The target is a DUF2750 domain-containing protein.

Target sequence: MKEQYLKNAEAFVGDVCDSLVLYGLFSEDNGWANCHAHDNSDAQAVYLFWSSEKLAKKLQNSEWADYKITAIELGVFLDSWLDGMQKQQVFAGLNWDENLYGLEIEAQVVKNSLLEKAQDISQNEAEELH

Starting nanobody, numbered sequentially along the chain: EVQLVESGGGVVQPGGSLRLSCAASGSPLSSYFMTWYRQAAGIERELIATIIRSGKQGSVDSVKGRFTISRDNSENTMYLQMNSLRAEDTGLYYCAAFRRVGDTFSFYWGQGTLVTVSS

Folding the sequences together gives this model.
Amino acid sequence: MKEQYLKNAEAFVGDVCDSLVLYGLFSEDNGWANCHAHDNSDAQAVYLFWSSEKLAKKLQNSEWADYKITAIELGVFLDSWLDGMQKQQVFAGLNWDENLYGLEIEAQVVKNSLLEKAQDISQNEAEELH
Amino acid sequence: EVQLVESGGGVVQPGGSLRLSCAASGSPLSSYFMTWYRQAAGIERELIATIIRSGKQGSVDSVKGRFTISRDNSENTMYLQMNSLRAEDTGLYYCAAFRRVGDTFSFYWGQGTLVTVSS
């Protein structure tokens, strides 16, 4: 099962670098879908993201029925979300399955993985935005 | 700062096409991540498509294969080519520009252009 969770996280990274979009579940009353960390005692929370609407839909149908599938631009994710999450010790869950199983990943590790995978799309653009 | 003005909206039949324009002034579009959003009645504004400085494009699943974002840096204008339009594509279409410089986030919006898909 841990091997599959790693494959799911790697699929997220590859897919969003191609599509330039990712998805979360959002509620105006409760904000973005998140849960408590189980594997990382220093994590304040795990925020959940998916590389497709179809993957997010599975969770919307079970845990977050009142939440809306909401797209996030990859550039905004890289430059705003991940930096903020790292400062707040908020981890990411990438492409977790419908039972909420997946890896809890430190935000800086997610950012590094995206930048390594996306080196062909624009390293200069990301650095210019910093 | 950048100012954005959308144009090209109108009434079109299902299956038809429209090309939206987003003219920018005050700053080069190439300095920003450029994005199209739309807002249907009773729904929050939703991301449709984005283009980065290299020209690589991305779009949400519901419009893939139908909508194409593009940019002409010499005209400082971004476009959205919409094909195979459906009734659910009706809404107010906005262009947006985002960049971060240091700790400063800048988000700029146009006023929107209306697209109506109806028989």

All structures and binding outcomes here are computed predictions, and none has been tested by experiment.

## Candidate 1: F33N+R100Y

The mutant F33N+R100Y is predicted to be strongly affinity-reducing. In the starting binder, F33 in CDR1 rests on target G75, while R100 in CDR3 hydrogen-bonds to the backbone of target D79 and forms a salt bridge with target D83. The variant cannot be placed reliably, perhaps for want of the ring at 33, the charge at 100, or both. The start remains the running best.

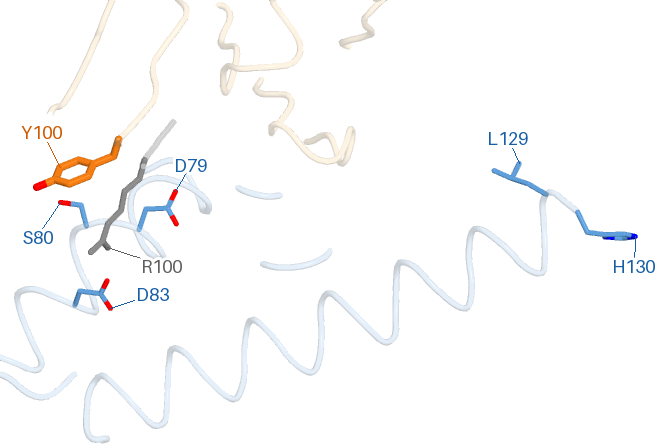
R100Y near target D79, S80 and D83, with the old side chain gray, the new one orange and target residues blue. Throughout, dashed lines are the polar contacts of just the one model drawn; the text goes by what most predictions agree on, which may be fewer bonds.

## Candidate 2: I52S+G58A

The model suggests that I52S+G58A leaves affinity far lower than before. In CDR2, I52 lies against target L20 and I121, and G58 grazes target S19 and L20. No dependable binding mode emerges. Serine may cover the hydrophobic pair poorly, or alanine may crowd a spot suited to glycine.

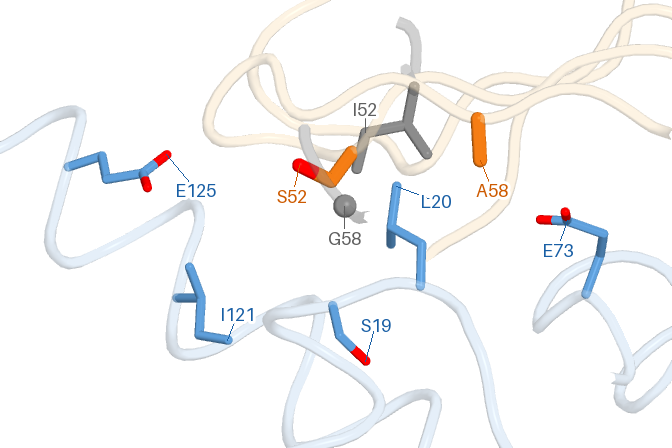
I52S+G58A near target S19, L20 and I121.

## Candidate 3: T50Y+F98I

Predicted binding after T50Y+F98I is sharply reduced. T50 in CDR2 meets target L20 and hydrogen-bonds to target E73, while F98 in CDR3 covers G75 and V76 on a target helix. The variant's placement is uncertain. Tyrosine may be too bulky at 50, and isoleucine lacks phenylalanine's flat face.

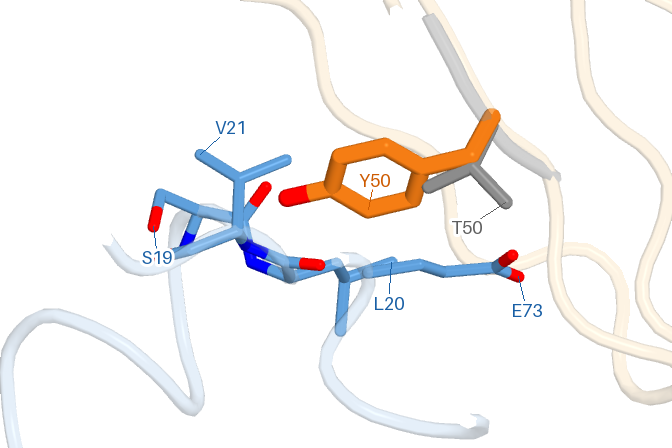
T50Y overlaid on the earlier pose, near target L20, V21 and E73.

## Candidate 4: R100L+G102S

Should R100L+G102S be made, recognition of the target is expected to deteriorate severely. Leucine cannot reproduce the polar bonds from binder R100 to target D79 and D83. G102, also in CDR3, has no lasting contact, so losing arginine is the likelier cause, although no reliable complex is available to confirm this.

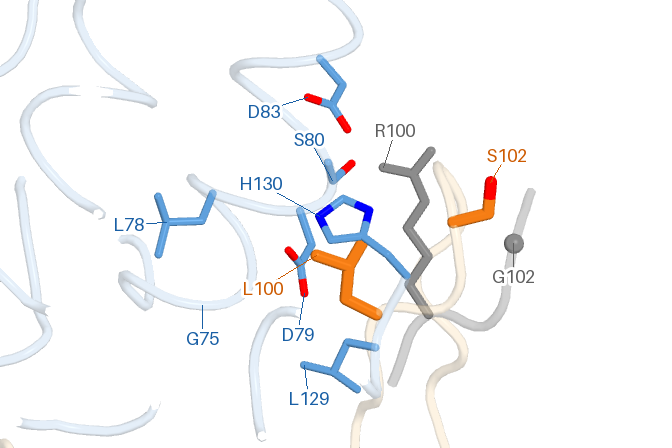
R100L+G102S overlaid on the earlier pose, near target D79, S80 and D83.

## Candidate 5: T35Y+I52S

On this prediction, T35Y+I52S would make binding weaker. The swaps replace the CDR1 threonine that hydrogen-bonds to target E73 and again shorten the side chain facing target L20 and I121. With no trustworthy docking arrangement, their effects cannot be separated. The start is still the running best.

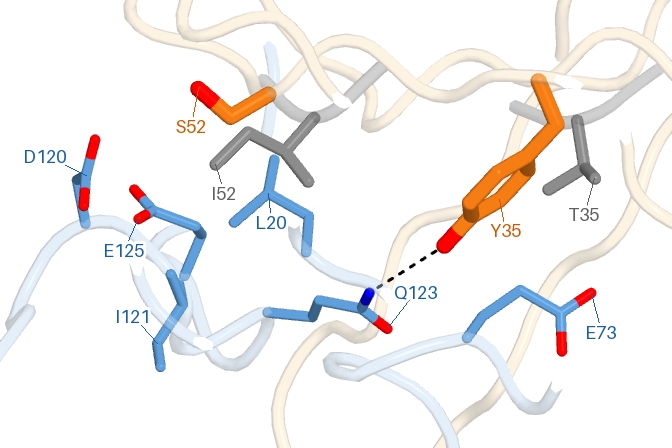
T35Y+I52S near target L20, E73 and I121.

## Candidate 6: S31R+F33W

The mutant S31R+F33W is computed to be affinity-enhancing and becomes the running best. Where binder F33 met only target G75, W33 spreads across target E73, L74, G75, I121 and Q123. Binder R53 also gains a hydrogen bond to the target's S122 backbone. Binder position 31, previously free, merely brushes target E125, so the larger ring probably contributes more.

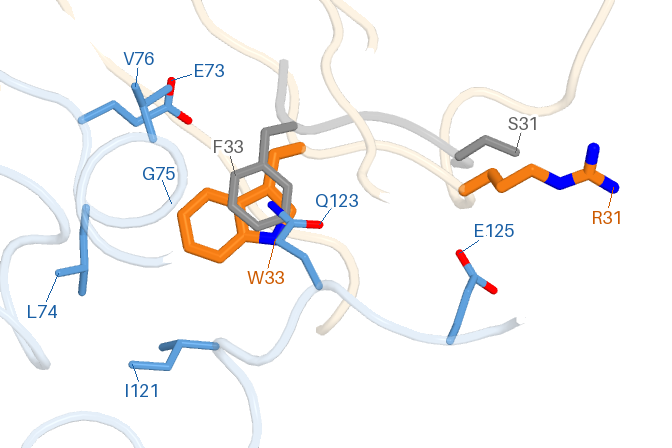
S31R+F33W near target L74, G75, I121 and E125.

## Candidate 7: T35Y+R53S

The model suggests that T35Y+R53S leaves affinity far below that of the new running best. Binder T35 hydrogen-bonds to target E73, while R53 in CDR2 engages target S122 and Q123 and pairs with target E125. The variant finds no credible placement, possibly because added bulk at 35 coincides with the loss of those arginine contacts.

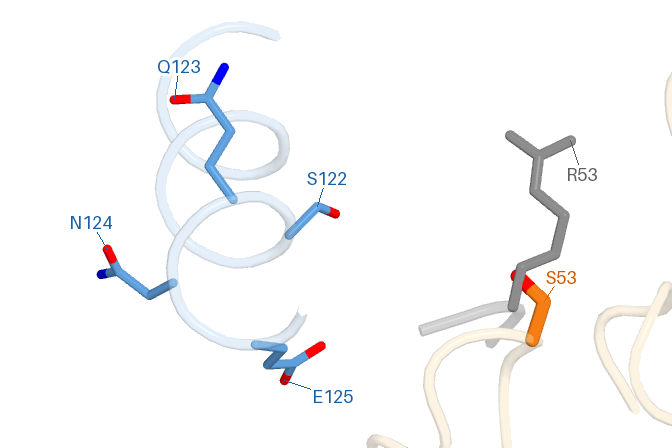
R53S near target S122, Q123 and E125.

## Candidate 8: R31K+F105L

Predicted binding after R31K+F105L is essentially unchanged. Binder K31 gives up a faint contact with target E125, and CDR3 position 105 shifts from target D79 to V76. Elsewhere, binder F107 reaches target V76, while binder R53 loses its backbone bond to target S122. Gains and losses appear to cancel, and neither swap is kept.

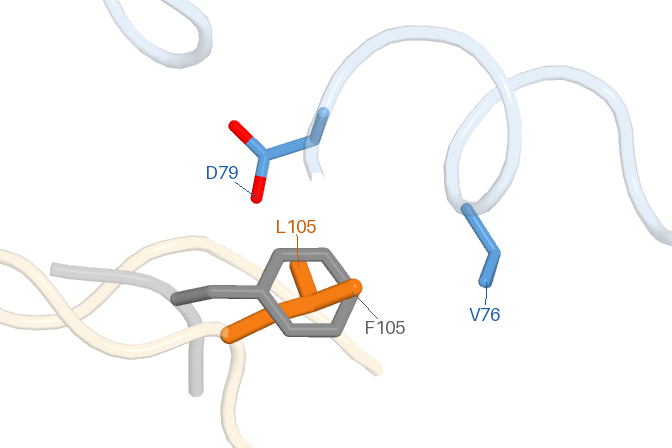
F105L near target V76 and D79.

## Candidate 9: R53T+Q57T

Should R53T+Q57T be made, recognition is predicted to continue largely unaltered. In CDR2, T53 abandons arginine's contacts with target S122, Q123 and E125, while position 57 still skims target D18 and L20. Binder R53 therefore seems dispensable, and its lost contacts alone are unlikely to explain candidate 7. The running best stands.

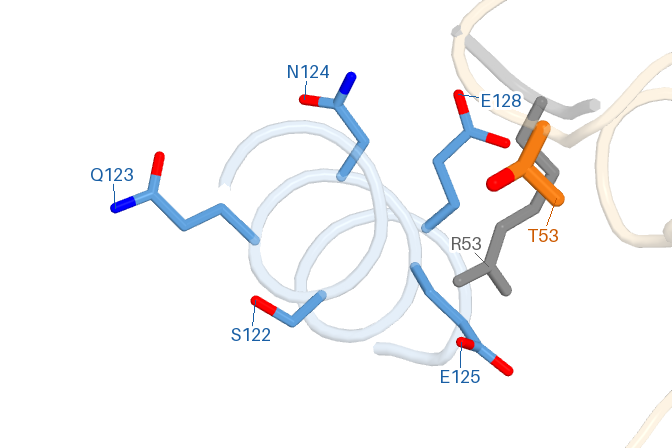
R53T near target S122, Q123 and E125.

## Candidate 10: T35Y+F98Y

On this prediction, T35Y+F98Y would make binding little different. Binder Y35 still leans on target E73, but binder positions 35 and 50 lose their hydrogen bonds to it. Binder Y98 trades phenylalanine's packing for a hydrogen bond to target D79, which may compensate. Tyrosine at 35 is thus tolerated in this pairing, though neither swap is carried forward.

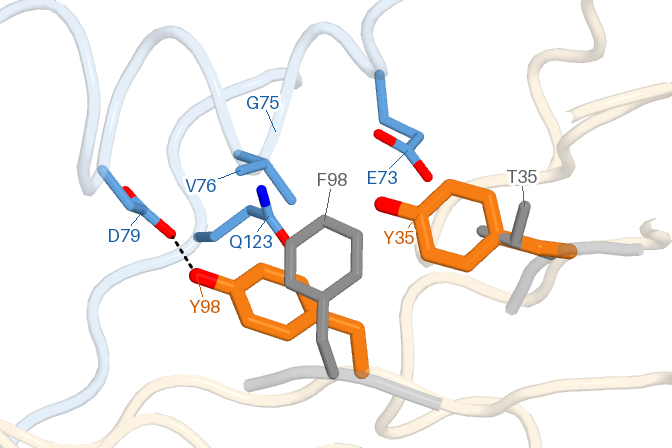
T35Y+F98Y near target E73, G75, V76 and D79.

## Candidate 11: G58S+R99Y

The mutant G58S+R99Y is modelled as strongly affinity-reducing. R99 in CDR3 forms a salt bridge with target E125 that tyrosine cannot make, and binder S58 adds a side chain close to target S19 and L20. Either could be responsible, as the complex is too uncertain to show new contacts.

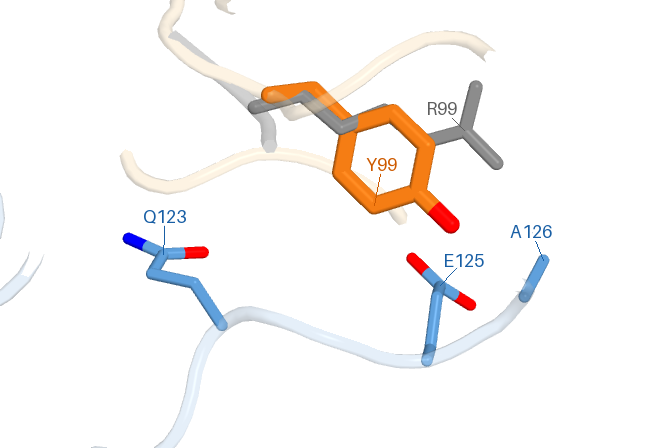
R99Y overlaid on the earlier pose, near target Q123, E125 and A126.

## Candidate 12: W33D+S54M

The model suggests that W33D+S54M leaves affinity lower than before. The broad footprint of binder W33 shrinks to a glancing contact with target G75. In CDR2, M54 loses serine's hydrogen bond to target D120 and only just reaches target S122. Replacing a large ring with a negative charge near target E73 is plausibly the main cost.

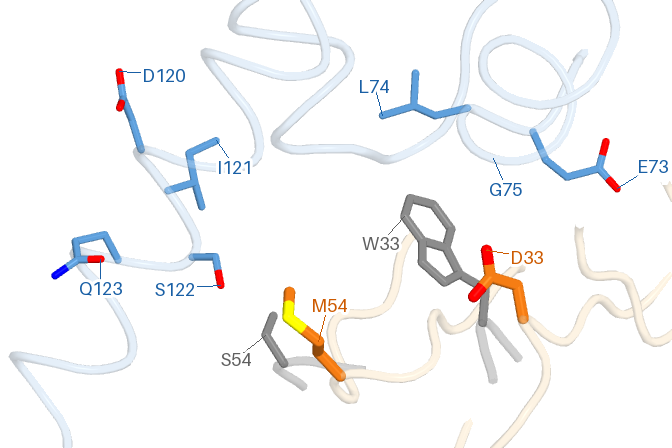
W33D+S54M near target E73, G75, D120 and S122.

## Candidate 13: T35N+T50L

Modelled binding after T35N+T50L is reduced. Both binder threonines hydrogen-bond to target E73, whereas N35 scarcely reaches it and L50 keeps only packing against target L20 and E73. Binder W33 also slips off target L74. Candidate 10 tolerates losing the same bonds, so the cost here may reflect a lack of compensating contacts.

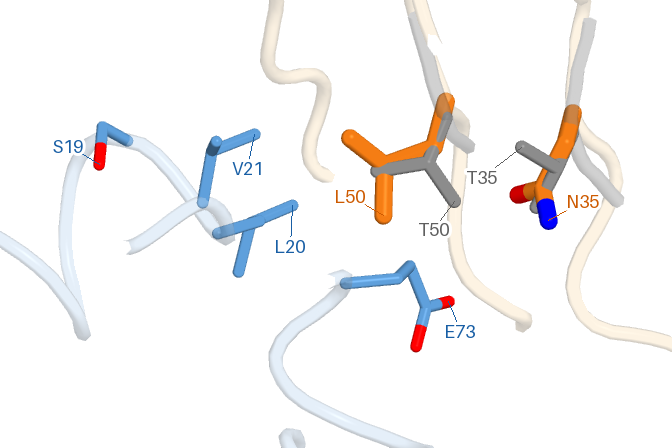
T35N+T50L near target L20, V21 and E73.

## Candidate 14: I52P+R100K

Should I52P+R100K be made, recognition is expected to deteriorate greatly. Binder I52 contacts target L20, D120 and I121, and binder R100 forms salt bridges with target D79 and D83. No convincing complex results. Proline may distort CDR2, and lysine, though still positive, may miss arginine's hydrogen-bonding geometry.

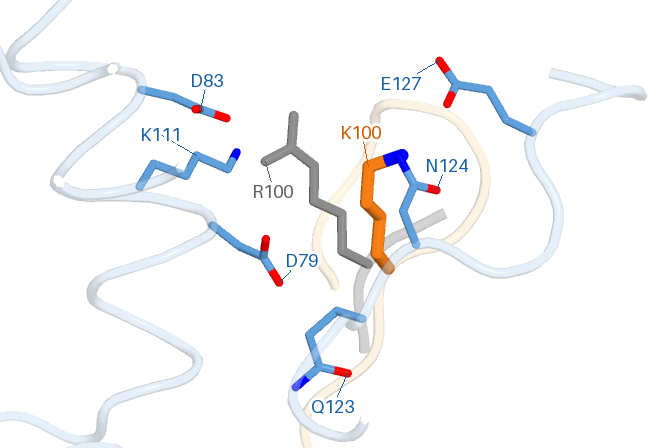
R100K overlaid on the earlier pose, near target D79, D83 and K111.

## Candidate 15: I52N+F105R

On this prediction, I52N+F105R would make binding stronger, and both swaps join S31R+F33W in the running best. Binder N52 stays against target L20 and turns a packing contact with target D120 into a hydrogen bond. Where binder F105 simply rested on target D79, R105 bonds to that residue's backbone, meets target S80 and forms a salt bridge with target D83. Both swaps bring hydrogen-bond donors to acidic patches, so either may help.

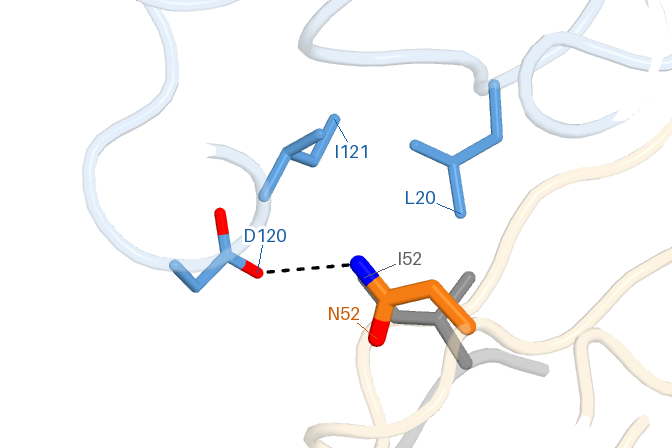
I52N near target L20, D120 and I121.

## Candidate 16: T35S+S54D

The mutant T35S+S54D is predicted to be affinity-enhancing and becomes the running best. Binder T35 by now only grazes target E73, and the smaller S35 restores the hydrogen bond. Binder K56 also gains a salt bridge with target E125. These gains may outweigh the hydrogen bonds to target D120 lost at binder positions 52 and 54, where the new aspartate has no stable partner.

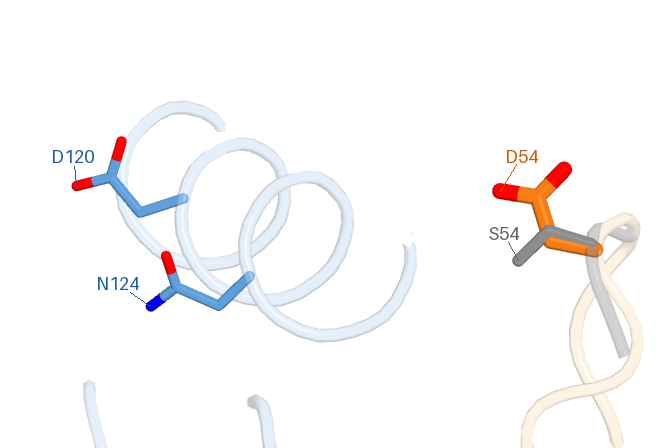
S54D near target D120 and N124.

## Candidate 17: W33L+G58L

The model suggests that W33L+G58L leaves affinity far lower than before. Binder W33 covers target L20, L74 and G75, while binder G58 sits close to target S19 and L20. The variant has no reliable placement and is set aside. Leucine may be too small for the first site and too large for the second.

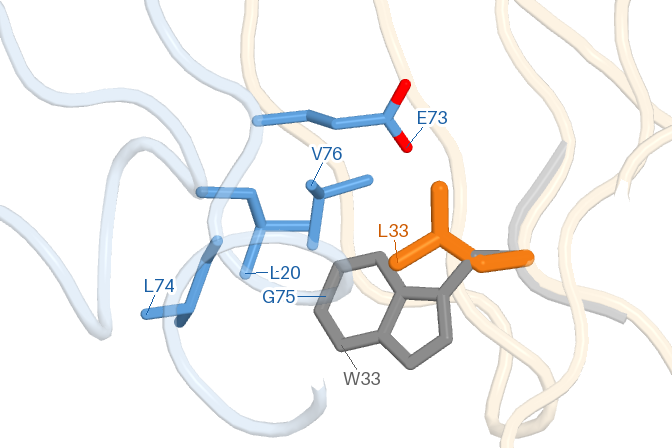
W33L overlaid on the earlier pose, near target L20, L74 and G75.

## Final design

Candidate 16 is the best overall, with predicted binding far better than the start's. It carries S31R+F33W+T35S+I52N+S54D+F105R.

Final sequence: EVQLVESGGGVVQPGGSLRLSCAASGSPLSRYWMSWYRQAAGIERELIATINRDGKQGSVDSVKGRFTISRDNSENTMYLQMNSLRAEDTGLYYCAAFRRVGDTRSFYWGQGTLVTVSS

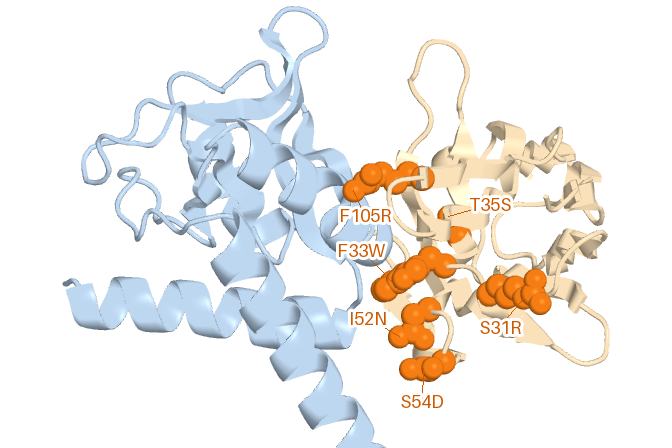
The final complex, with the target pale blue, the binder pale orange and side chains that differ from the start as orange spheres.

## What the predictions favor

Because the swaps come in pairs, preferences at single positions are inferences. The predictions favor aromatic cover for the target helix around L74, G75 and V76, supplied by binder W33, F98 and F107. Small hydroxyl side chains suit binder positions 35 and 50 beside target E73, which accepts hydrogen bonds from binder S35 and Y37. The unvaried framework residues L47 and D61 extend the interface over target V21, Y23 and A71.

Around this core, positive charge suits the acidic surface: binder R100 and R105 face the target's D79 and D83 patch, and binder K56 pairs with target D18 and E125. Binder position 52 accommodates isoleucine or asparagine against target L20, while positions 31, 53 and 57 appear less demanding.

The predictions argue against a nonaromatic residue at binder position 33, bulk at 50, serine or proline at 52, any enlargement of G58, and replacement of R100 or possibly R99.